# Mutating a minibinder against a DUF600 family protein

A histidine sits between a glycine and a phenylalanine on a strand of the target, a bacterial DUF600 family protein. This strand and the nearby helices form the site for a 74-residue minibinder. Every structure and binding outcome here comes from a computer model, and none is measured.

Target sequence: MTIDDIYLKISQHIVDTIDAKWAVAIINSEIHVGAGHFNCVYKEDVSADVDYDFDSSFELFEAFENLHKITTEGGENNWNRAKFTLHPTGKFNVEFEWDQVLADEIESYSK

Starting binder: QMFFVLFDTIKEIIIEDLGFSEKQANKAINDLKKALKKKGFKSIKTLAELIKIIILVVKKHKDDDDDDDDDDDN

Here is the predicted structure of the unmutated complex.
């Protein structure tokens, strides 16, 4: 499974799940090994003030867990947040973030 | 917003990294499933809160006959 295969799976989920007209879809994920959290929203226009929710799925979660595994297997640049943005044209963007506050909170429970 | 847990992945981690036996791991995963079902995902508001539940359940099971095996890599 390649990174491109994973991006296609995420994009396919978005297209299959939104049953309305949309101009941009955004998935905000928080990923820890074995656990994840998702906020999935779309806008009818790129400039709209109103977001509409769409459903995540276990398969979407698996896609993001696989993405995390592949992108961090080199041991450099870890991340615990990813933002996936898709336009109906097929143009997409992925932003990775390391949230140190989240990481510190999780670490505190191990002690 | 929605939370997810990969129970098989967590089982692998607690066996490989924390030295749990298969029996310990199965008990811990079963109790984790029960704890999450009782708590309900609606009452969990953050990923960190979810991870806290996972870690606390796992720690309870680390105290049985196989605890202190962290150095053995079994």
């Amino acid at each position: 499974m390649t990174i491109d295969d994973i991006y296609l799976k995420i994009s396919q989920h978005i297209v299959d799940t939104i049953d309305a007209k949309w101009a941009v879809a955004i998935i905000n994920s928080e990923i820890h090994v074995g656990a994840g959290h998702f906020n999935c929203v779309y806008k009818e226009d790129v400039s709209a003030d109103v977001d509409y929710d769409f459903d995540s799925s276990f398969e979407l979660f698996e896609a993001f867990e696989n993405l995390h595994k592949i992108t961090t297997e080199g041991g450099e640049n870890n991340w615990n947040r990813a933002k996936f943005t898709l336009h109906p044209t097929g143009k997409f963007n992925v932003e990775f973030e390391w949230d140190q506050v989240l990481a510190d909170e999780i670490e505190s429970y191990s002690k | 917003q929605m939370f997810f847990v990969l129970f098989d992945t967590i089982k692998e981690i607690i066996i490989e990294d924390l030295g749990f036996s298969e029996k310990q791991a199965n008990k811990a995963i079963n109790d984790l499933k029960k704890a999450l079902k009782k708590k309900g995902f609606k009452s969990i508001k953050t990923l960190a809160e979810l991870i806290k539940i996972i870690i606390l359940v796992v720690k309870k099971h680390k105290d049985d006959d196989d605890d202190d095996d962290d150095d053995d890599d079994n």

The binder's first strand pairs with the target's backbone at Gly36 and Phe38, on either side of His37. The binder's third helix lies across target residues including His32, Ile106 and Tyr109.

All mutations are in the binder. Each variant is made from, and compared with, the template: the best design so far.

## N30S

Up, down or flat: how does N30S affect binding?

Prediction: Flat. Position 30 is in the binder's second helix, where neither asparagine nor serine keeps a steady contact with the target. The starting design remains the template.

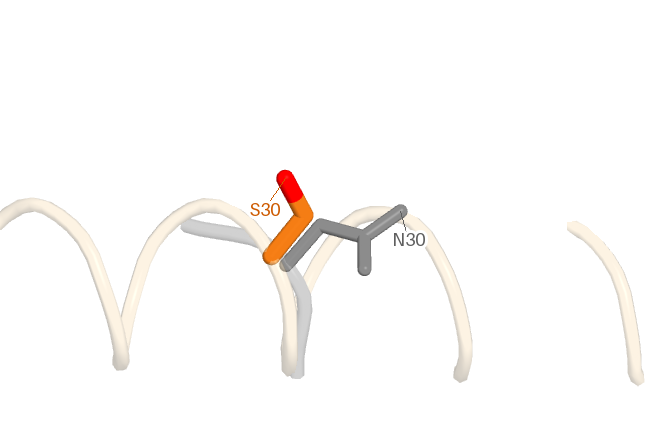
N30S, with the old side chain gray and the new one orange; target residues, blue in the close-ups, are too distant to appear here. Throughout, dashed lines are the polar contacts of just the one model drawn; a bond that most other predictions lack is treated as absent in the text.

## Q1W, M2F and K59E

Is there any binding benefit from Q1W, M2F and K59E?

Prediction: None. Together they are a large liability. In the template, binder Gln1 hydrogen-bonds to target His37, Met2 pairs with the backbone of target Phe38, and Lys59 hydrogen-bonds to the backbone of target Tyr109 and Lys111. The variant has no reliable modelled placement, so the added bulk and the charge reversal cannot be judged separately. It is dropped.

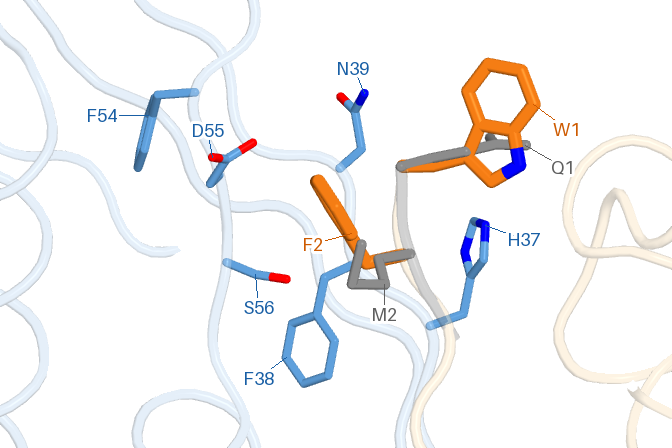
Q1W and M2F with target His37, Phe38, Asn39 and Ser56.

## Q1F

If we introduce Q1F, should we expect the binder to improve?

Prediction: No, expect a decline. At the binder's N-terminus, phenylalanine rests against target His37 and Asn39 but cannot make glutamine's hydrogen bond to His37. Binder Lys59 also loses contact with target Ser110. A large nonpolar ring may suit these polar neighbors poorly. The template stays.

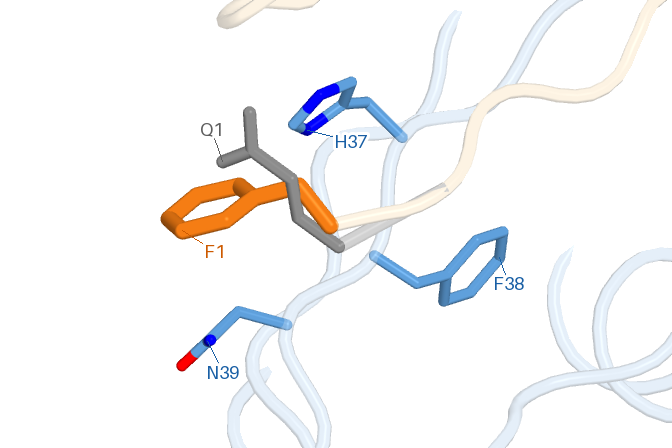
Q1F with target His37, Phe38 and Asn39.

## E12K and D65A

Do E12K and D65A impair binding?

Prediction: No, binding is left intact. Neither Glu12 in the binder's first helix nor Asp65 in its third holds a steady target contact, and Ala65 adds none. The new Lys12 comes near the like-charged target Lys69, at no apparent cost. Neither mutation is kept.

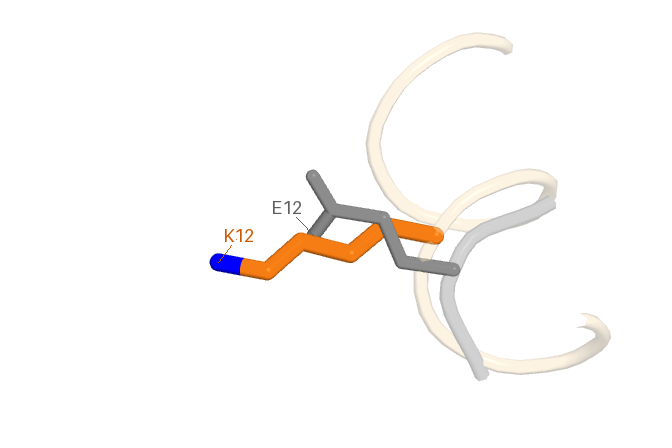
E12K, with no target residue near enough to draw.

## M2K

Does M2K weaken or strengthen binding?

Prediction: It strengthens binding. Lysine keeps methionine's backbone pairing with target Phe38, while binder Gln1 loses its hydrogen bond to target His37. These contacts do not explain the gain, though a positive charge may suit this acidic target. M2K enters the template.

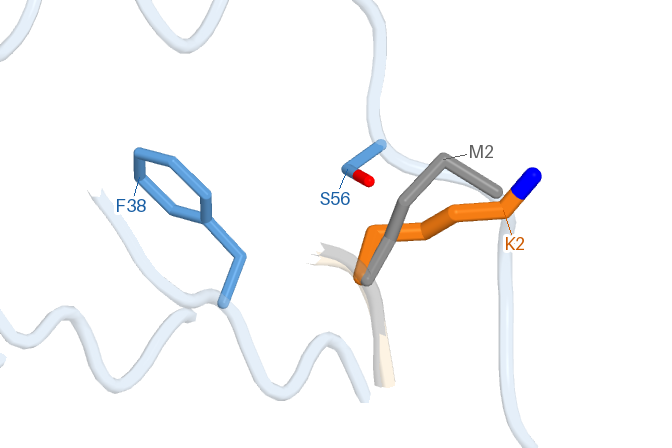
M2K with target Phe38 and Ser56.

## F4A

Does F4A send binding up, down or leave it flat?

Prediction: Down. From the binder's first strand, Phe4 reaches into a pocket lined by target Phe38, Ser56, Ser57, Phe58 and Phe61. Alanine preserves the backbone bond to target Gly36 but touches only Phe61 in the pocket. Leaving this aromatic space unfilled probably accounts for the loss. Phe4 stays.

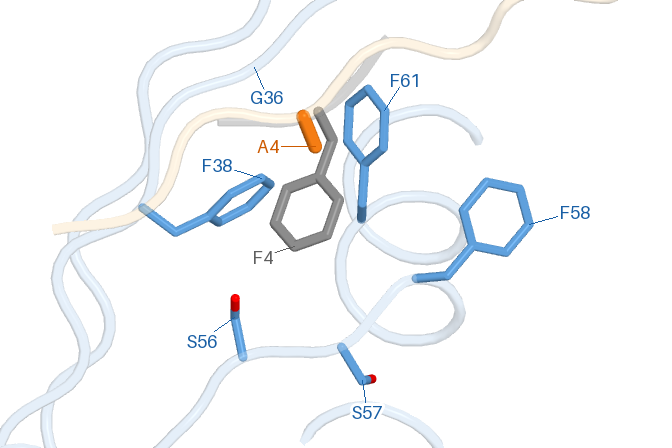
F4A with target Gly36, Phe38, Ser56, Ser57, Phe58 and Phe61.

## F3L, I13V and L47A

Does binding benefit from F3L, I13V and L47A?

Prediction: No, it suffers badly. In the template, binder Phe3 lies against target His37, Ile13 against target Val33, and Leu47 across target Glu30, Ile31, Ala35 and Gly36. All three side chains shrink, and the model cannot place the variant with confidence. Losing Leu47's broad contact is a plausible but unproven cause. The template is unchanged.

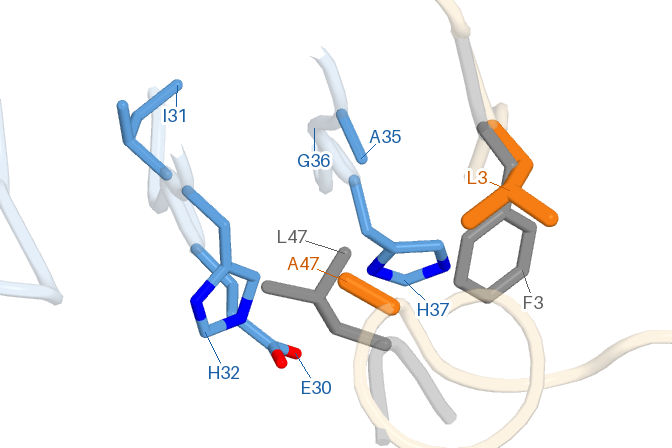
L47A and F3L with target Glu30, Ile31, His32, Ala35, Gly36 and His37.

## K59Y

Should we expect K59Y to improve the binder?

Prediction: No, expect no meaningful change. Tyrosine, in the binder's third helix, still touches target Ser110 but gives up lysine's hydrogen bonds to the backbone of target Tyr109 and Lys111. Meanwhile, binder Gln1 gains a backbone bond to target Phe38. The lysine's bonds seem dispensable, or their loss is offset. Lys59 stays.

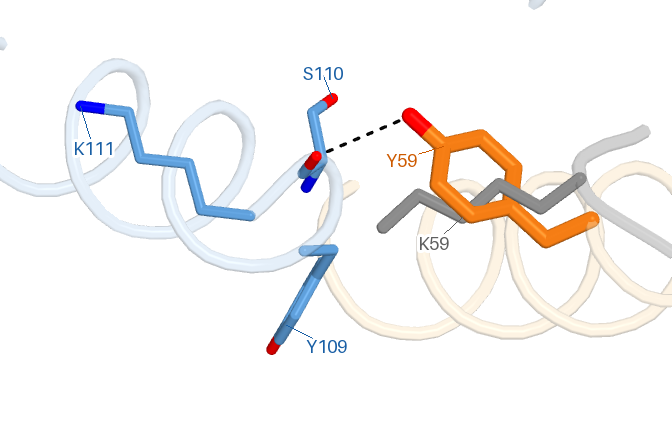
K59Y with target Tyr109, Ser110 and Lys111.

## F3S, V5S and K52W

Do F3S, V5S and K52W impair binding?

Prediction: Yes, severely. In the template, binder Phe3 contacts target His37, Val5 only grazes the target around Gly34 and Phe58, and Lys52 lies along target Tyr109. The variant yields no dependable binding arrangement. The serines might destabilize the binder's first strand, or tryptophan might crowd the tyrosine, but the causes cannot be separated. The variant is set aside.

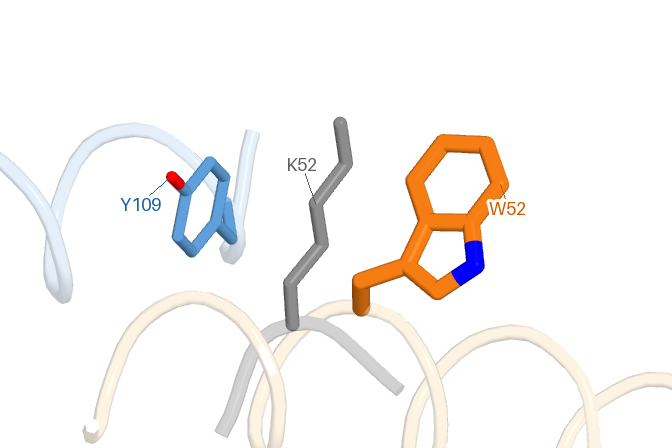
K52W beside target Tyr109, with the variant laid onto the earlier design's pose.

## L6N and I51V

Do L6N and I51V weaken or strengthen binding?

Prediction: They strengthen it greatly. In the loop after the binder's first strand, Asn6 keeps leucine's backbone bond to target Gly34 and its contacts with target Phe58, Phe61 and Glu65. Its amide adds a hydrogen bond to Glu65, which leucine's side chain cannot make. In the third helix, the smaller Val51 still meets target His32 and Ile106.

Elsewhere, binder Thr9 now hydrogen-bonds to target Glu65, Ile10 reaches target Gly34, and Leu47 reaches target His37. Polar partners for the glutamate are an attractive explanation, but neither mutation is tested alone. Both enter the template.

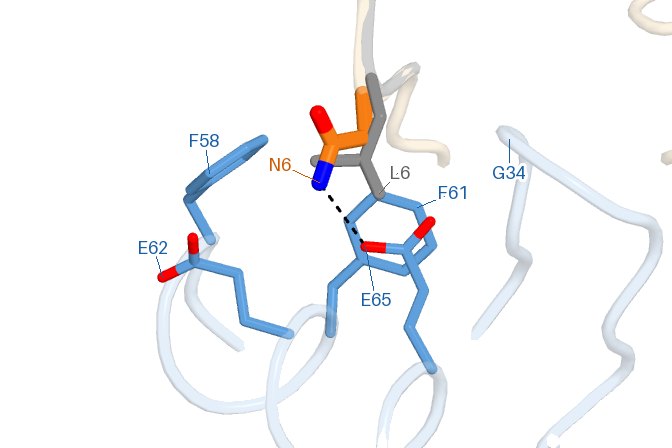
L6N with target Gly34, Phe58, Phe61, Glu62 and Glu65.

## F4Y

Up, down or flat: what does F4Y do to binding?

Prediction: Flat. Tyrosine retains phenylalanine's pocket contacts and adds hydrogen bonds to target Ser56 and the backbone of Ser57. Those bonds may only repay the cost of taking a hydroxyl out of water. The template keeps Phe4.

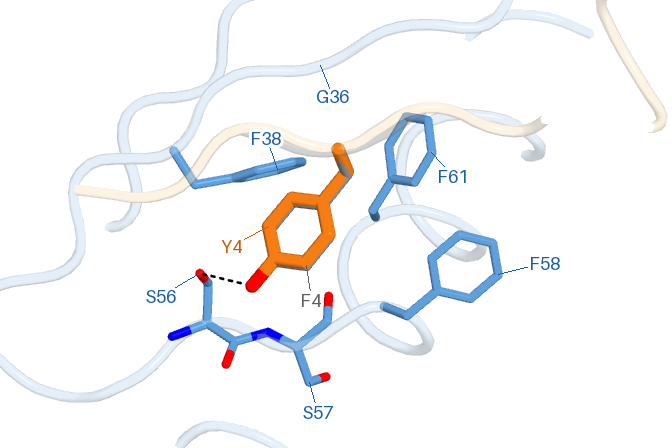
F4Y with target Gly36, Phe38, Ser56, Ser57, Phe58 and Phe61.

## F3L and K52R

Is there any binding benefit from F3L and K52R?

Prediction: No benefit, no harm. Binder Leu3 takes over the contact with target His37, and Arg52 lies along target Tyr109 as lysine does, although binder Leu47 slips away from His37. Leucine's tolerance here suggests that F3L alone is not what undermines the earlier F3L, I13V and L47A variant. The template stays.

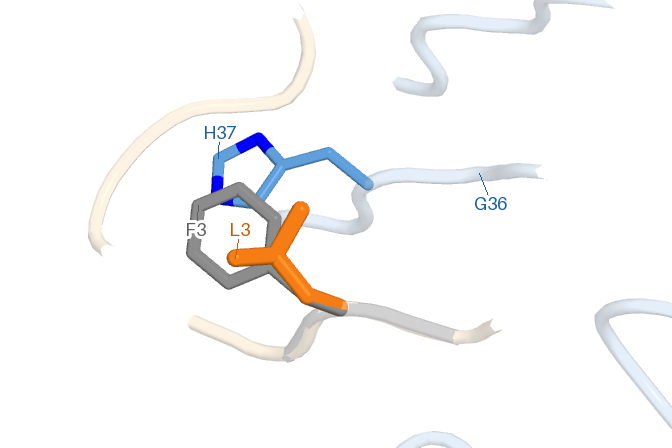
F3L with target Gly36 and His37.

## F4L, V5I and L50Q

If we introduce F4L, V5I and L50Q, should the binder improve?

Prediction: No, expect a steep decline. Binder Leu4 still reaches target Phe38 and Phe61 but loses Ser56, Ser57 and Phe58. Ile5, like valine, only skims the target. In the third helix, polar Gln50 just brushes target Ala35, against which leucine packs. An underfilled pocket would echo F4A, though the other mutations may share the blame. None is kept.

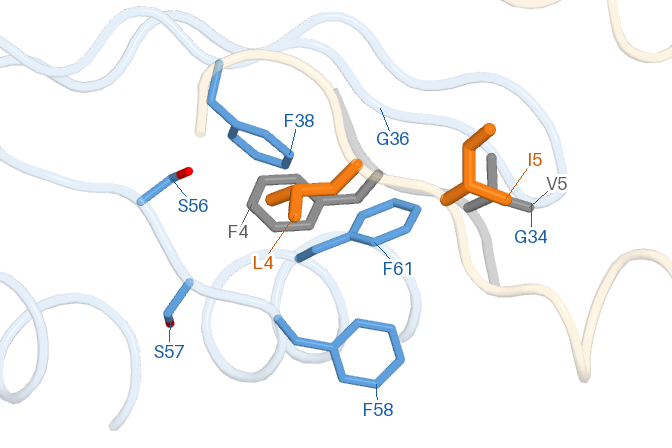
F4L and V5I with target Gly34, Gly36, Phe38, Ser56, Ser57, Phe58 and Phe61.

## A35V

Does A35V impair binding?

Prediction: No, binding is preserved. The binder's Ala35 sits in its second helix without lasting target contact, and the larger valine makes none either. The template is unchanged.

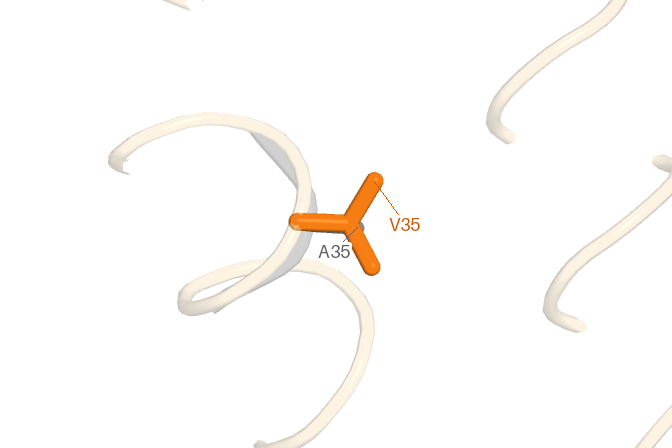
A35V, with no target residue within drawing range.

## F3I and L50M

Do F3I and L50M weaken or strengthen binding?

Prediction: Neither, it holds steady. Binder Ile3 maintains the contact with target His37, while Met50 touches target Ala35 more lightly than leucine does. Binder Leu47 trades target His37 for His32. Both positions appear to tolerate these nonpolar substitutes, but neither is carried forward.

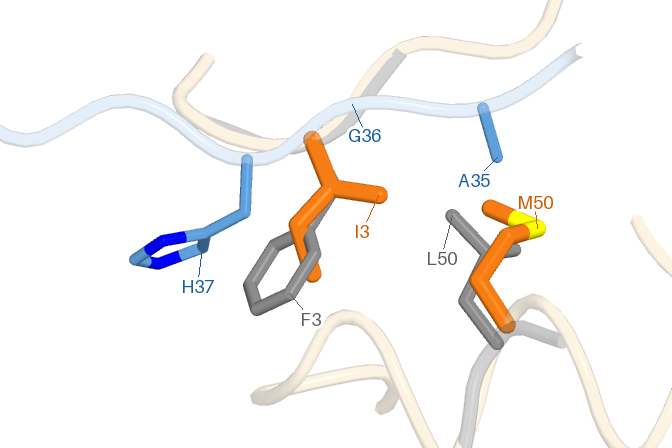
F3I and L50M with target Ala35, Gly36 and His37.

## Q1S, F3L and I13A

Up, down or flat: how do Q1S, F3L and I13A affect binding?

Prediction: Up. The template's Gln1 has only a glancing contact with the target, whereas Ser1 hydrogen-bonds to target His37 and sits against Asn39. Binder Leu3 stays on His37, and Ala13 loses most of isoleucine's contact with target Val33. The serine's bond may help, but the gain belongs to the set. All three enter the template.

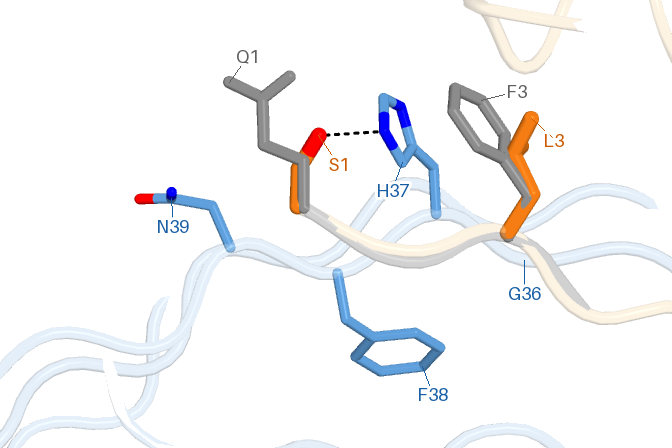
Q1S and F3L with target Gly36, His37, Phe38 and Asn39.

## L3M, N6D and L47D

Is there any binding benefit from L3M, N6D and L47D?

Prediction: None. They are a major liability. Binder Met3 retains the contact with target His37. Asp6 keeps the backbone bond to target Gly34 but replaces asparagine's hydrogen bond to target Glu65 with a like charge, and binder Thr9 loses its bond to Glu65 too.

Binder Asp47 hydrogen-bonds to target His32 and His37, but gives up leucine's contacts with Ile31, Ala35 and Gly36 and lies near the negative Glu30. Repulsion and lost packing probably outweigh the new bonds, though the mutations are not separated. The template stays.

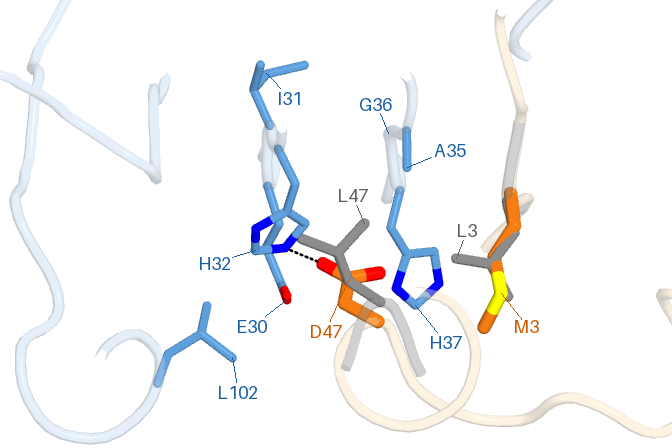
L47D and L3M with target Glu30, Ile31, His32, Ala35, Gly36, His37 and Leu102.

## The resulting design

The best design carries Q1S, M2K, F3L, L6N, I13A and I51V. It is predicted to bind far better than the starting binder, with a confidently modelled interface.

Final binder: SKLFVNFDTIKEAIIEDLGFSEKQANKAINDLKKALKKKGFKSIKTLAELVKIIILVVKKHKDDDDDDDDDDDN

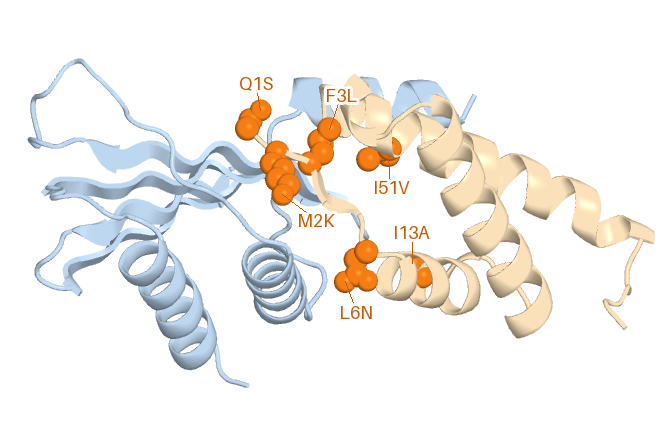
The final complex, with the target pale blue, the binder pale orange and the side chains that differ from the start as orange spheres.

## What this target wants from a binder

The predictions favor backbone pairing from binder positions 2, 4 and 6 to target Phe38, Gly36 and Gly34. Position 4 needs an aromatic ring, phenylalanine or tyrosine, in the pocket by target Phe58 and Phe61. Lysine is preferred over methionine at position 2.

Around target His37, the best design places a small polar serine at position 1 and a nonpolar residue at position 3, where phenylalanine, leucine and isoleucine all serve. Target Glu65 is met by neutral hydrogen-bond donors, binder Asn6 and Thr9.

In the binder's third helix, the favored pattern is nonpolar: Leu47 across the target's strands, leucine or methionine at 50, and Val51 against target His32 and Ile106. Lysine or arginine at 52 joins Ile55 on target Tyr109.

The predictions argue against phenylalanine at position 1 and a smaller side chain at position 4. On evidence from combined mutations only, they also discourage shrinking Leu47, putting glutamine at 50, or placing acidic residues opposite target Glu30 and Glu65.